The starting design is an antibody Fv set against a bacterial polymerase nucleotidyl transferase domain-containing protein.

Starting design: VH: EVQLVESGGGLVQPGGSLRLSCAASGYNISDNGVNWVRQAPGKGLEWMGWIHVNMNKEIYADSVKGRFTFSLDTSKSTAYLQMNSLRAEDTAVYYCARIRSSRDGSYWGQGTLVTVSS VL: DIQMTQSPSSLSASVGDRVTITCKASQNINKYLAWYQQKPGKAPKALIYSASSLQSGVPYRFSGSGSGTDFTLTISSLQPEDFATYYCQQTQNDLLTFGQGTKVEIK

Target: MTKEDIKEILSANREVLRKYKVKSIALFGSYVRNEQREDSDIDLLVEFGEDVTLFDFVDLQDSLSEILGKKVCIVSRRGLSKYIGPYILKEAEAIGEGL

Structure prediction before any mutation:
């Protein structure tokens, strides 16, 4: 599975993203760098249009894992540390039309 | 498999402080929230709050807000509960838990006893 | 806060009996309710999530039902190892709340 495959699958499933109030979503980590292994997690950076519950956050993560058939790890844009956040933002690639 | 193990409980005097640890295995603690729940002797379960690193969010129950602080060390797969200004009514068994609303349910540690008395 | 009220507070039953415990939420929590079993001196053990989904390893004699505000845990044929206190917990929002518990005693 390539980063282009991930972008295509997520673009085809925008209704799931809308259900969980996702404002933007971007790929980062090993998949965006084409360094992924077969057991690599798919790392997604998510911005929400409004606050979501703990359970909505985890349910989105699980739903995306089911859609992609691989383990997904989501990080809220608010969750970026000042130490690693700049590196993530530098490599992140938006998914969808402005996503 | 998911496992959670609490440690650090013991006897402490009123006004004292104590730090509990929750060692997690079988999952990445950054991906899920860590809940803290306590149970006073002979009483029911009292939810105390949760922390989720990837959400960058913490919520505290009113009973502990201002006195207790949650944190994580993701490199050690360990959550911490810092308890300050302890009172006799804080005497309880303290649990950490991964609580979920769907798919695979919830997992709890075995608990650690904190006794606050003079 | 969403208040969770369990009924009864306690009950006594014989091995083989059908036991029903109810849990009422102060507002709509859809299906987001969990049930736990706790034996004396032990940590709570998850039985049910999403109102009716059985946690892995839980015997089929346990079942959950309900949605909205009214929920039920049923033990179809009570066994000696089912002596415990049972708690419901809402998982609808960020301020997780438990019911006060139901103690099940076996004669």

Binder residues carry H: (heavy chain) or L: (light chain) and are numbered sequentially along each chain; target residues have no prefix. All structures and binding effects here are computed with a model, not measured.

CDR-H2, CDR-H3 and CDR-L3 gather around L54, F55 and F57, hydrophobic residues on a target helix. CDR-H3 also meets the acidic D59, D62 and E66, while CDR-H1 and CDR-H2 reach the strand from C73 to S76.

## Design 1

Q: What does H:W50L do in CDR-H2?

A: It is predicted to be severely damaging. The tryptophan packs against L54, and with leucine the binder has no reliable modelled placement. The smaller side chain probably cannot replace the broad aromatic surface.

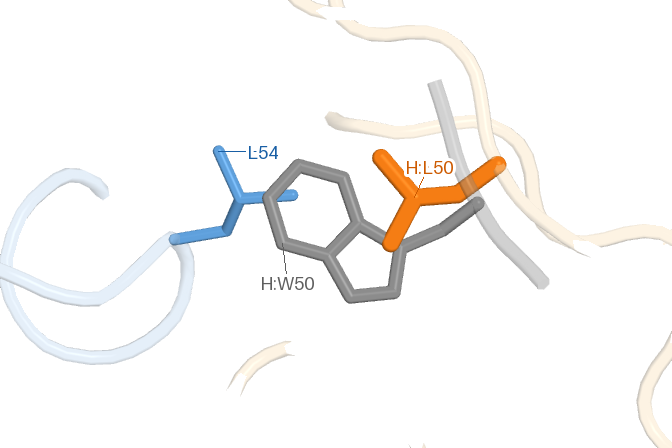
H:W50L beside L54, with the old side chain gray, the new one orange and the target blue. Each close-up shows one of several predicted models, with close polar atoms joined by dashes; the discussion ignores those that don't recur across predictions.

## Design 2

Q: How does L:D94W in CDR-L3 fare?

A: Predicted binding is much weaker. The aspartate rests against T53 and hydrogen-bonds to the L54 backbone, whereas the variant cannot be placed with confidence. Tryptophan may be too bulky here, and its side chain cannot accept that bond.

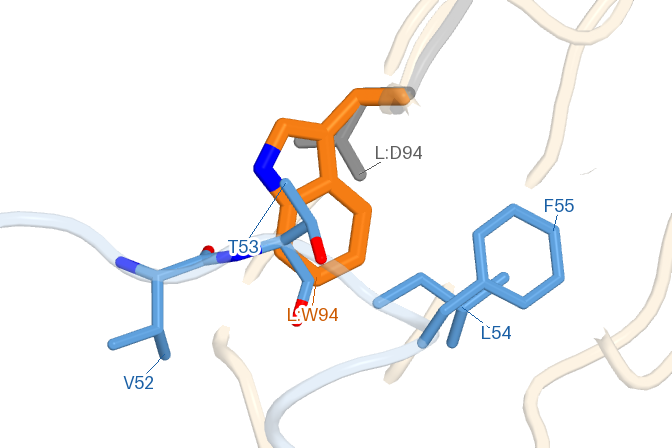
L:D94W laid onto the earlier pose, with V52, T53, L54 and F55.

## Design 3

Q: What follows from L:T91S, also in CDR-L3?

A: Predicted affinity is lower. Both residues lie against F55, so the contacts alone do not explain it. Threonine's extra methyl group may fit the ring more snugly.

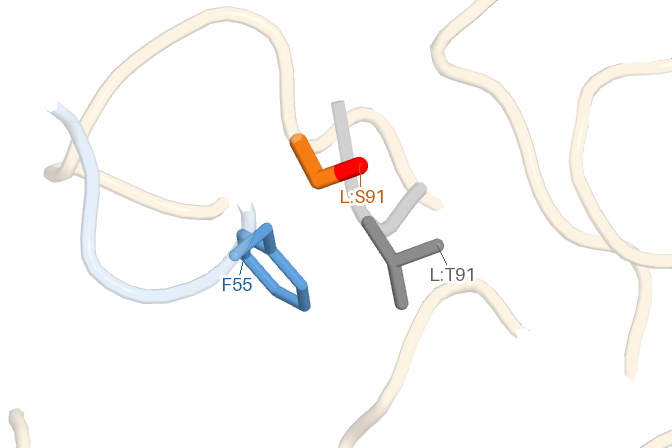
L:T91S beside F55.

## Design 4

Q: How does H:G33I in CDR-H1 compare with the current lead?

A: It is inferior by the score. Glycine only grazes L54, while isoleucine packs against it, and H:R103 gains a salt bridge to D62. Crowding or backbone strain may outweigh these added contacts.

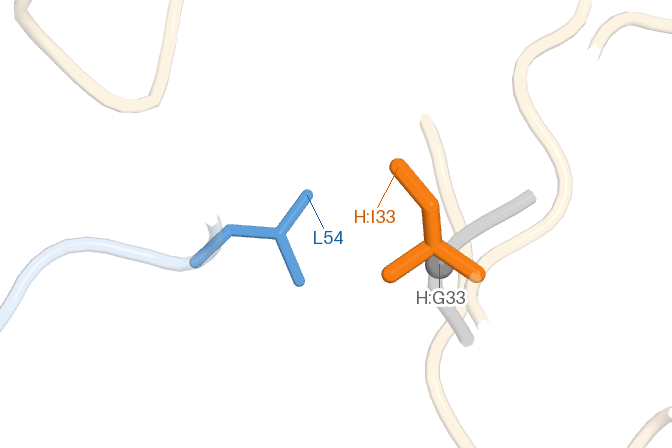
H:G33I next to L54.

## Design 5

Q: What is the effect of L:D94Q?

A: The swap is predicted to diminish binding. Glutamine keeps the T53 contact but hydrogen-bonds to the backbone of V52 instead of L54. The shorter, charged aspartate seems better matched to the start of this helix.

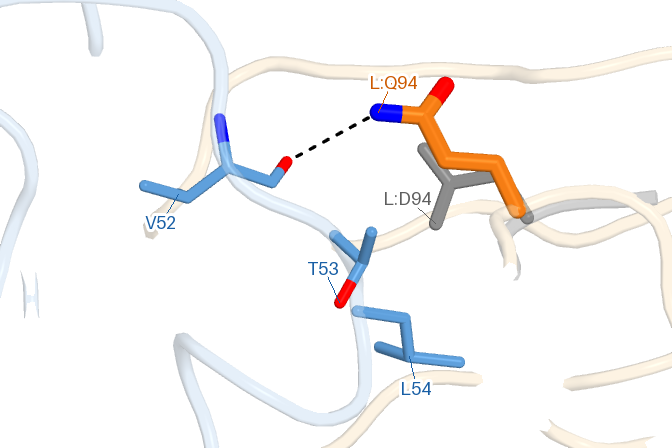
L:D94Q with V52, T53 and L54.

## Design 6

Q: What happens with H:N54L in CDR-H2?

A: Predicted binding is weaker. Leucine still meets F57 but loses V75 and the backbone-to-backbone hydrogen bond with S76, and H:D31 parts from C73. New packing of H:W50 against F55, and of H:K57 and L:D94 against L54, apparently does not offset the reduced contact with the strand.

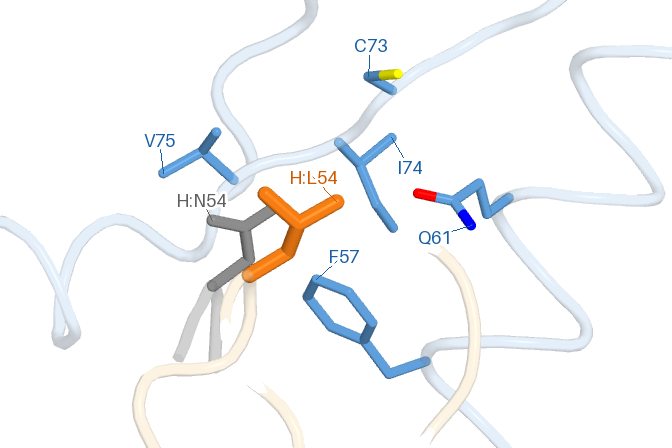
H:N54L with F57, Q61, C73, I74 and V75.

## Design 7

Q: Where does H:R103S in CDR-H3 leave the binder?

A: Predicted affinity is higher, and this design becomes the current lead. Arginine forms salt bridges with D59 and E66, hydrogen-bonds to S63 and lies against D62; serine simply hydrogen-bonds to D62. The contacts do not explain the gain, though exposed salt bridges can repay little of the cost of ordering a long side chain.

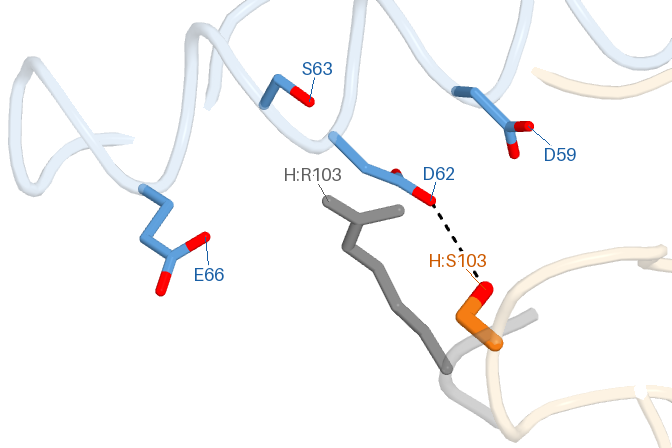
H:R103S with D59, D62, S63 and E66.

## Design 8

Q: With H:R103S carried forward, what does H:S101P do in the same loop?

A: It is predicted to diminish binding sharply. Serine sits against F55, whereas proline meets L54 and V58, and the binder shifts. H:K57 gains a hydrogen bond to the V52 backbone and L:Y32 reaches F55, but H:D31 loses its links to Q61 and K71, and H:H52 leaves L54. Proline's rigid backbone probably reshapes the loop.

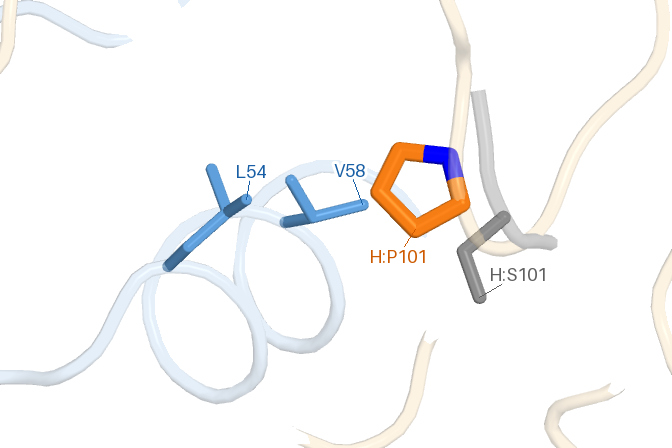
H:S101P with L54 and V58, the old binder laid onto the new pose.

## Design 9

Q: How does H:N54M fare?

A: The swap is predicted to be damaging. Methionine preserves the contacts with F57, V75 and S76, but lacks the hydrogen bond that asparagine makes to the I74 backbone in the current lead. Together with the leucine result, this suggests that a compact polar residue suits the strand's edge.

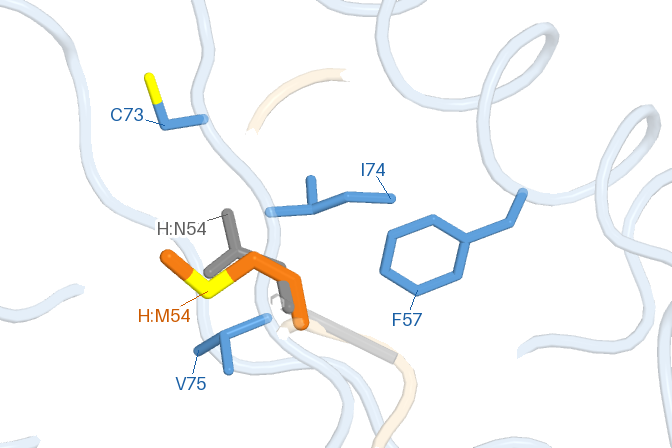
H:N54M with F57, C73, I74 and V75.

## Design 10

Q: What comes of H:G33N?

A: Predicted affinity is far lower. Asparagine packs against L54, which glycine hardly reaches, and H:N54 loses contact with F57. As with isoleucine, space may be short, and placing a polar amide against leucine could add to the cost.

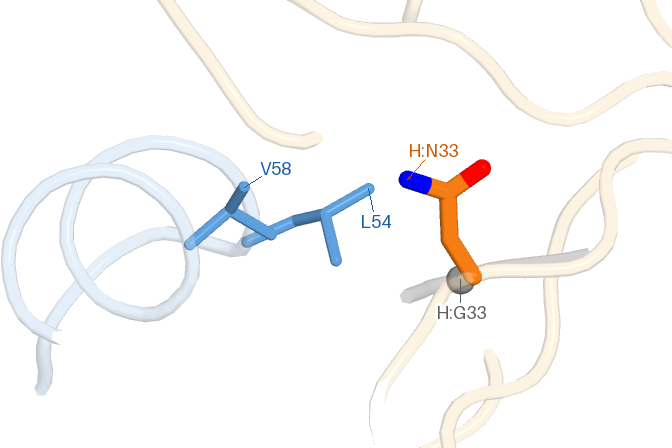
H:G33N with L54 and V58.

## Design 11

Q: How does H:R100L in CDR-H3 affect the design?

A: Predicted binding is weaker. Arginine's salt bridge to D62 disappears, as does the hydrogen bond from H:S103 to the same residue. Leucine only brushes F55 and V58, probably too little to replace the charge pairing.

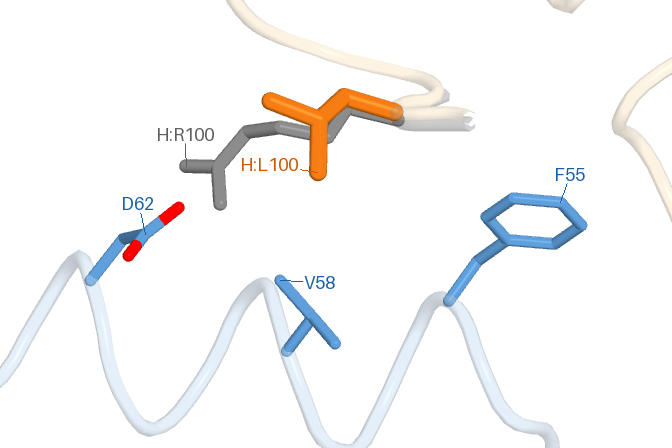
H:R100L with F55, V58 and D62.

## Design 12

Q: What is the result of H:G33F?

A: It is far inferior by the score. Glycine's light touch on L54 gives way to a complex with no dependable pose. Branched, polar and aromatic replacements all trail glycine, suggesting that this site needs its small size or backbone freedom.

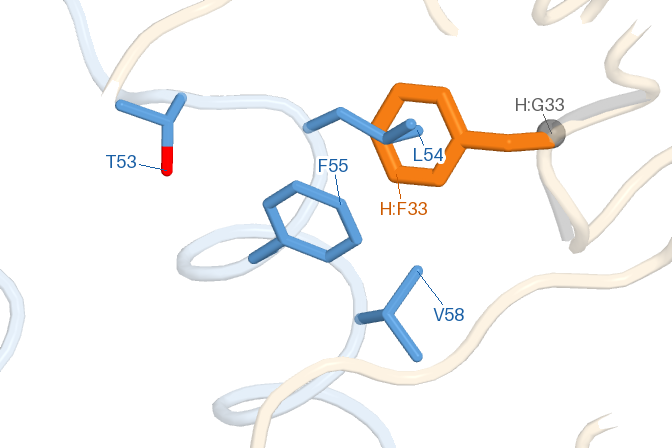
H:G33F laid onto the earlier pose, with T53, L54, F55 and V58.

## Design 13

Q: What does H:N32R do in CDR-H1?

A: It is predicted to be highly damaging. Asparagine scarcely meets V58; arginine packs there and forms a salt bridge with D62, while H:R100 gains one with D59. However, H:N54 loses its F57 contact and its bond to the I74 backbone, and H:N56 loses its bond to the R78 backbone. The new charge pairs may come at the expense of CDR-H2's fit.

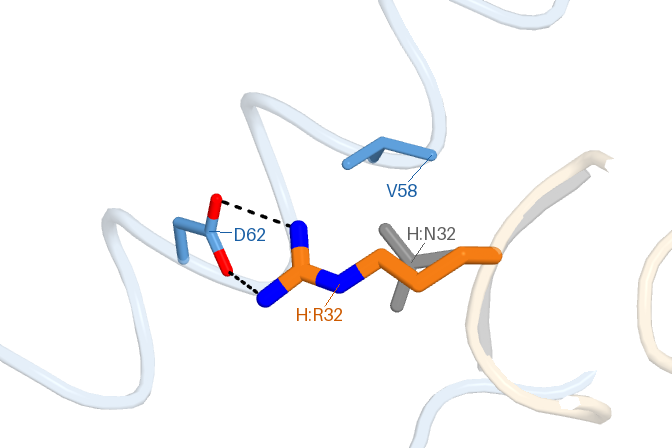
H:N32R with V58 and D62.

## Design 14

Q: How does H:N32Q compare with the current lead?

A: It is predicted to boost binding, and it joins H:R103S in the current lead. Glutamine skims Q61 as well as V58. Elsewhere, H:M55 gains packing against V52 and T53, while H:N54 loses its bond to the I74 backbone. The benefit may be indirect, with the longer neutral amide letting CDR-H2 settle differently.

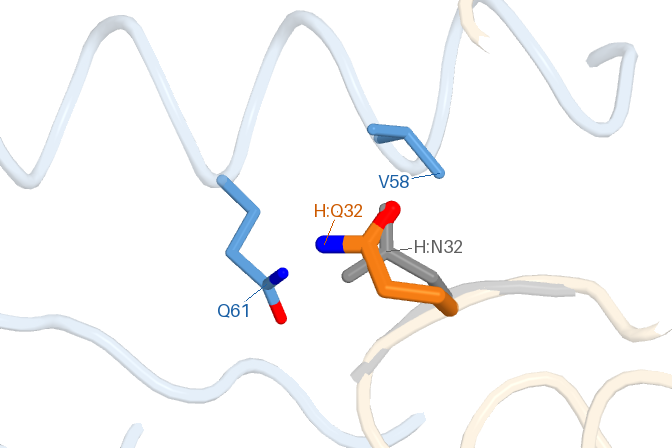
H:N32Q with V58 and Q61.

## Design 15

Q: What happens with L:T91W?

A: Predicted binding is much weaker. Threonine fits against F55, but the tryptophan variant finds no convincing position on the target. Given the serine result too, the site appears to suit a side chain of about threonine's size.

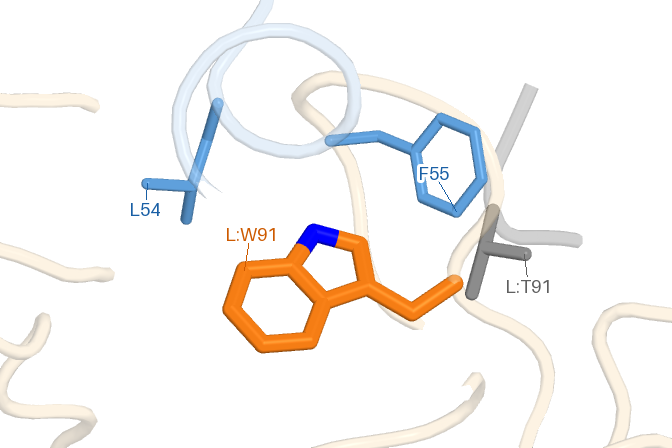
L:T91W with L54 and F55.

## Design 16

Q: What is the effect of H:K57G in CDR-H2?

A: Predicted affinity is far lower. Lysine only grazes V52 and glycine makes no lasting contact, so the contacts do not account for so large a drop. Glycine may loosen the loop that presents H:H52, H:N54 and H:M55.

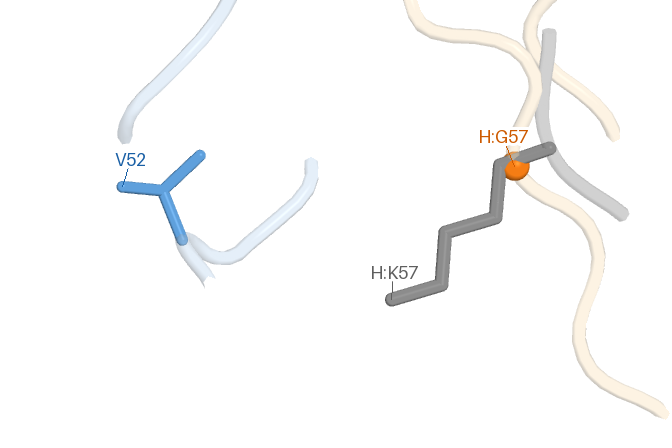
H:K57G near V52.

## The final design

The best design overall carries H:N32Q and H:R103S. Its predicted binding is stronger than the starting design's, and its interface is modelled with moderate confidence.

Final design: VH: EVQLVESGGGLVQPGGSLRLSCAASGYNISDQGVNWVRQAPGKGLEWMGWIHVNMNKEIYADSVKGRFTFSLDTSKSTAYLQMNSLRAEDTAVYYCARIRSSSDGSYWGQGTLVTVSS VL: DIQMTQSPSSLSASVGDRVTITCKASQNINKYLAWYQQKPGKAPKALIYSASSLQSGVPYRFSGSGSGTDFTLTISSLQPEDFATYYCQQTQNDLLTFGQGTKVEIK

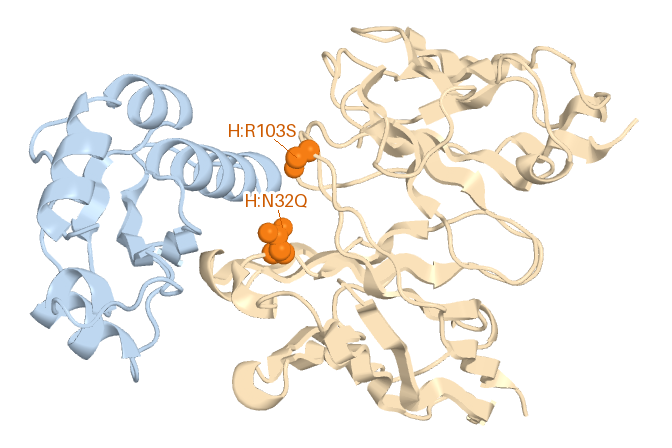
The whole final complex, with the target pale blue, the binder pale orange and the side chains from H:N32Q and H:R103S as orange spheres.

## What this target wants

The predictions favor a close fit around the target's hydrophobic helix. H:W50, H:H52 and H:M55 cover L54, the latter two also meeting F57, while H:I99, H:S101, L:T91 and L:L96 surround F55. Among the residues compared, the preferred ones are a large aromatic at H:50, serine at H:101, threonine at L:91 and glycine at H:33.

Around this core, they favor polar residues: aspartate at L:94 for the L54 backbone, asparagine at H:54 beside the strand, and arginine at H:100 for D62. Neutral glutamine at H:32 and small serine at H:103 are both preferred to arginine, despite the acidic surface nearby. H:D31 pairs with K71 and H:S102 with D59, though neither position is varied.

The predictions argue against bulk at H:33, L:91 and L:94, hydrophobic replacements at H:54 and H:100, proline at H:101 and glycine at H:57. Extra contacts alone do not mean stronger predicted binding, so each swap needs to be weighed by its effect on the whole interface.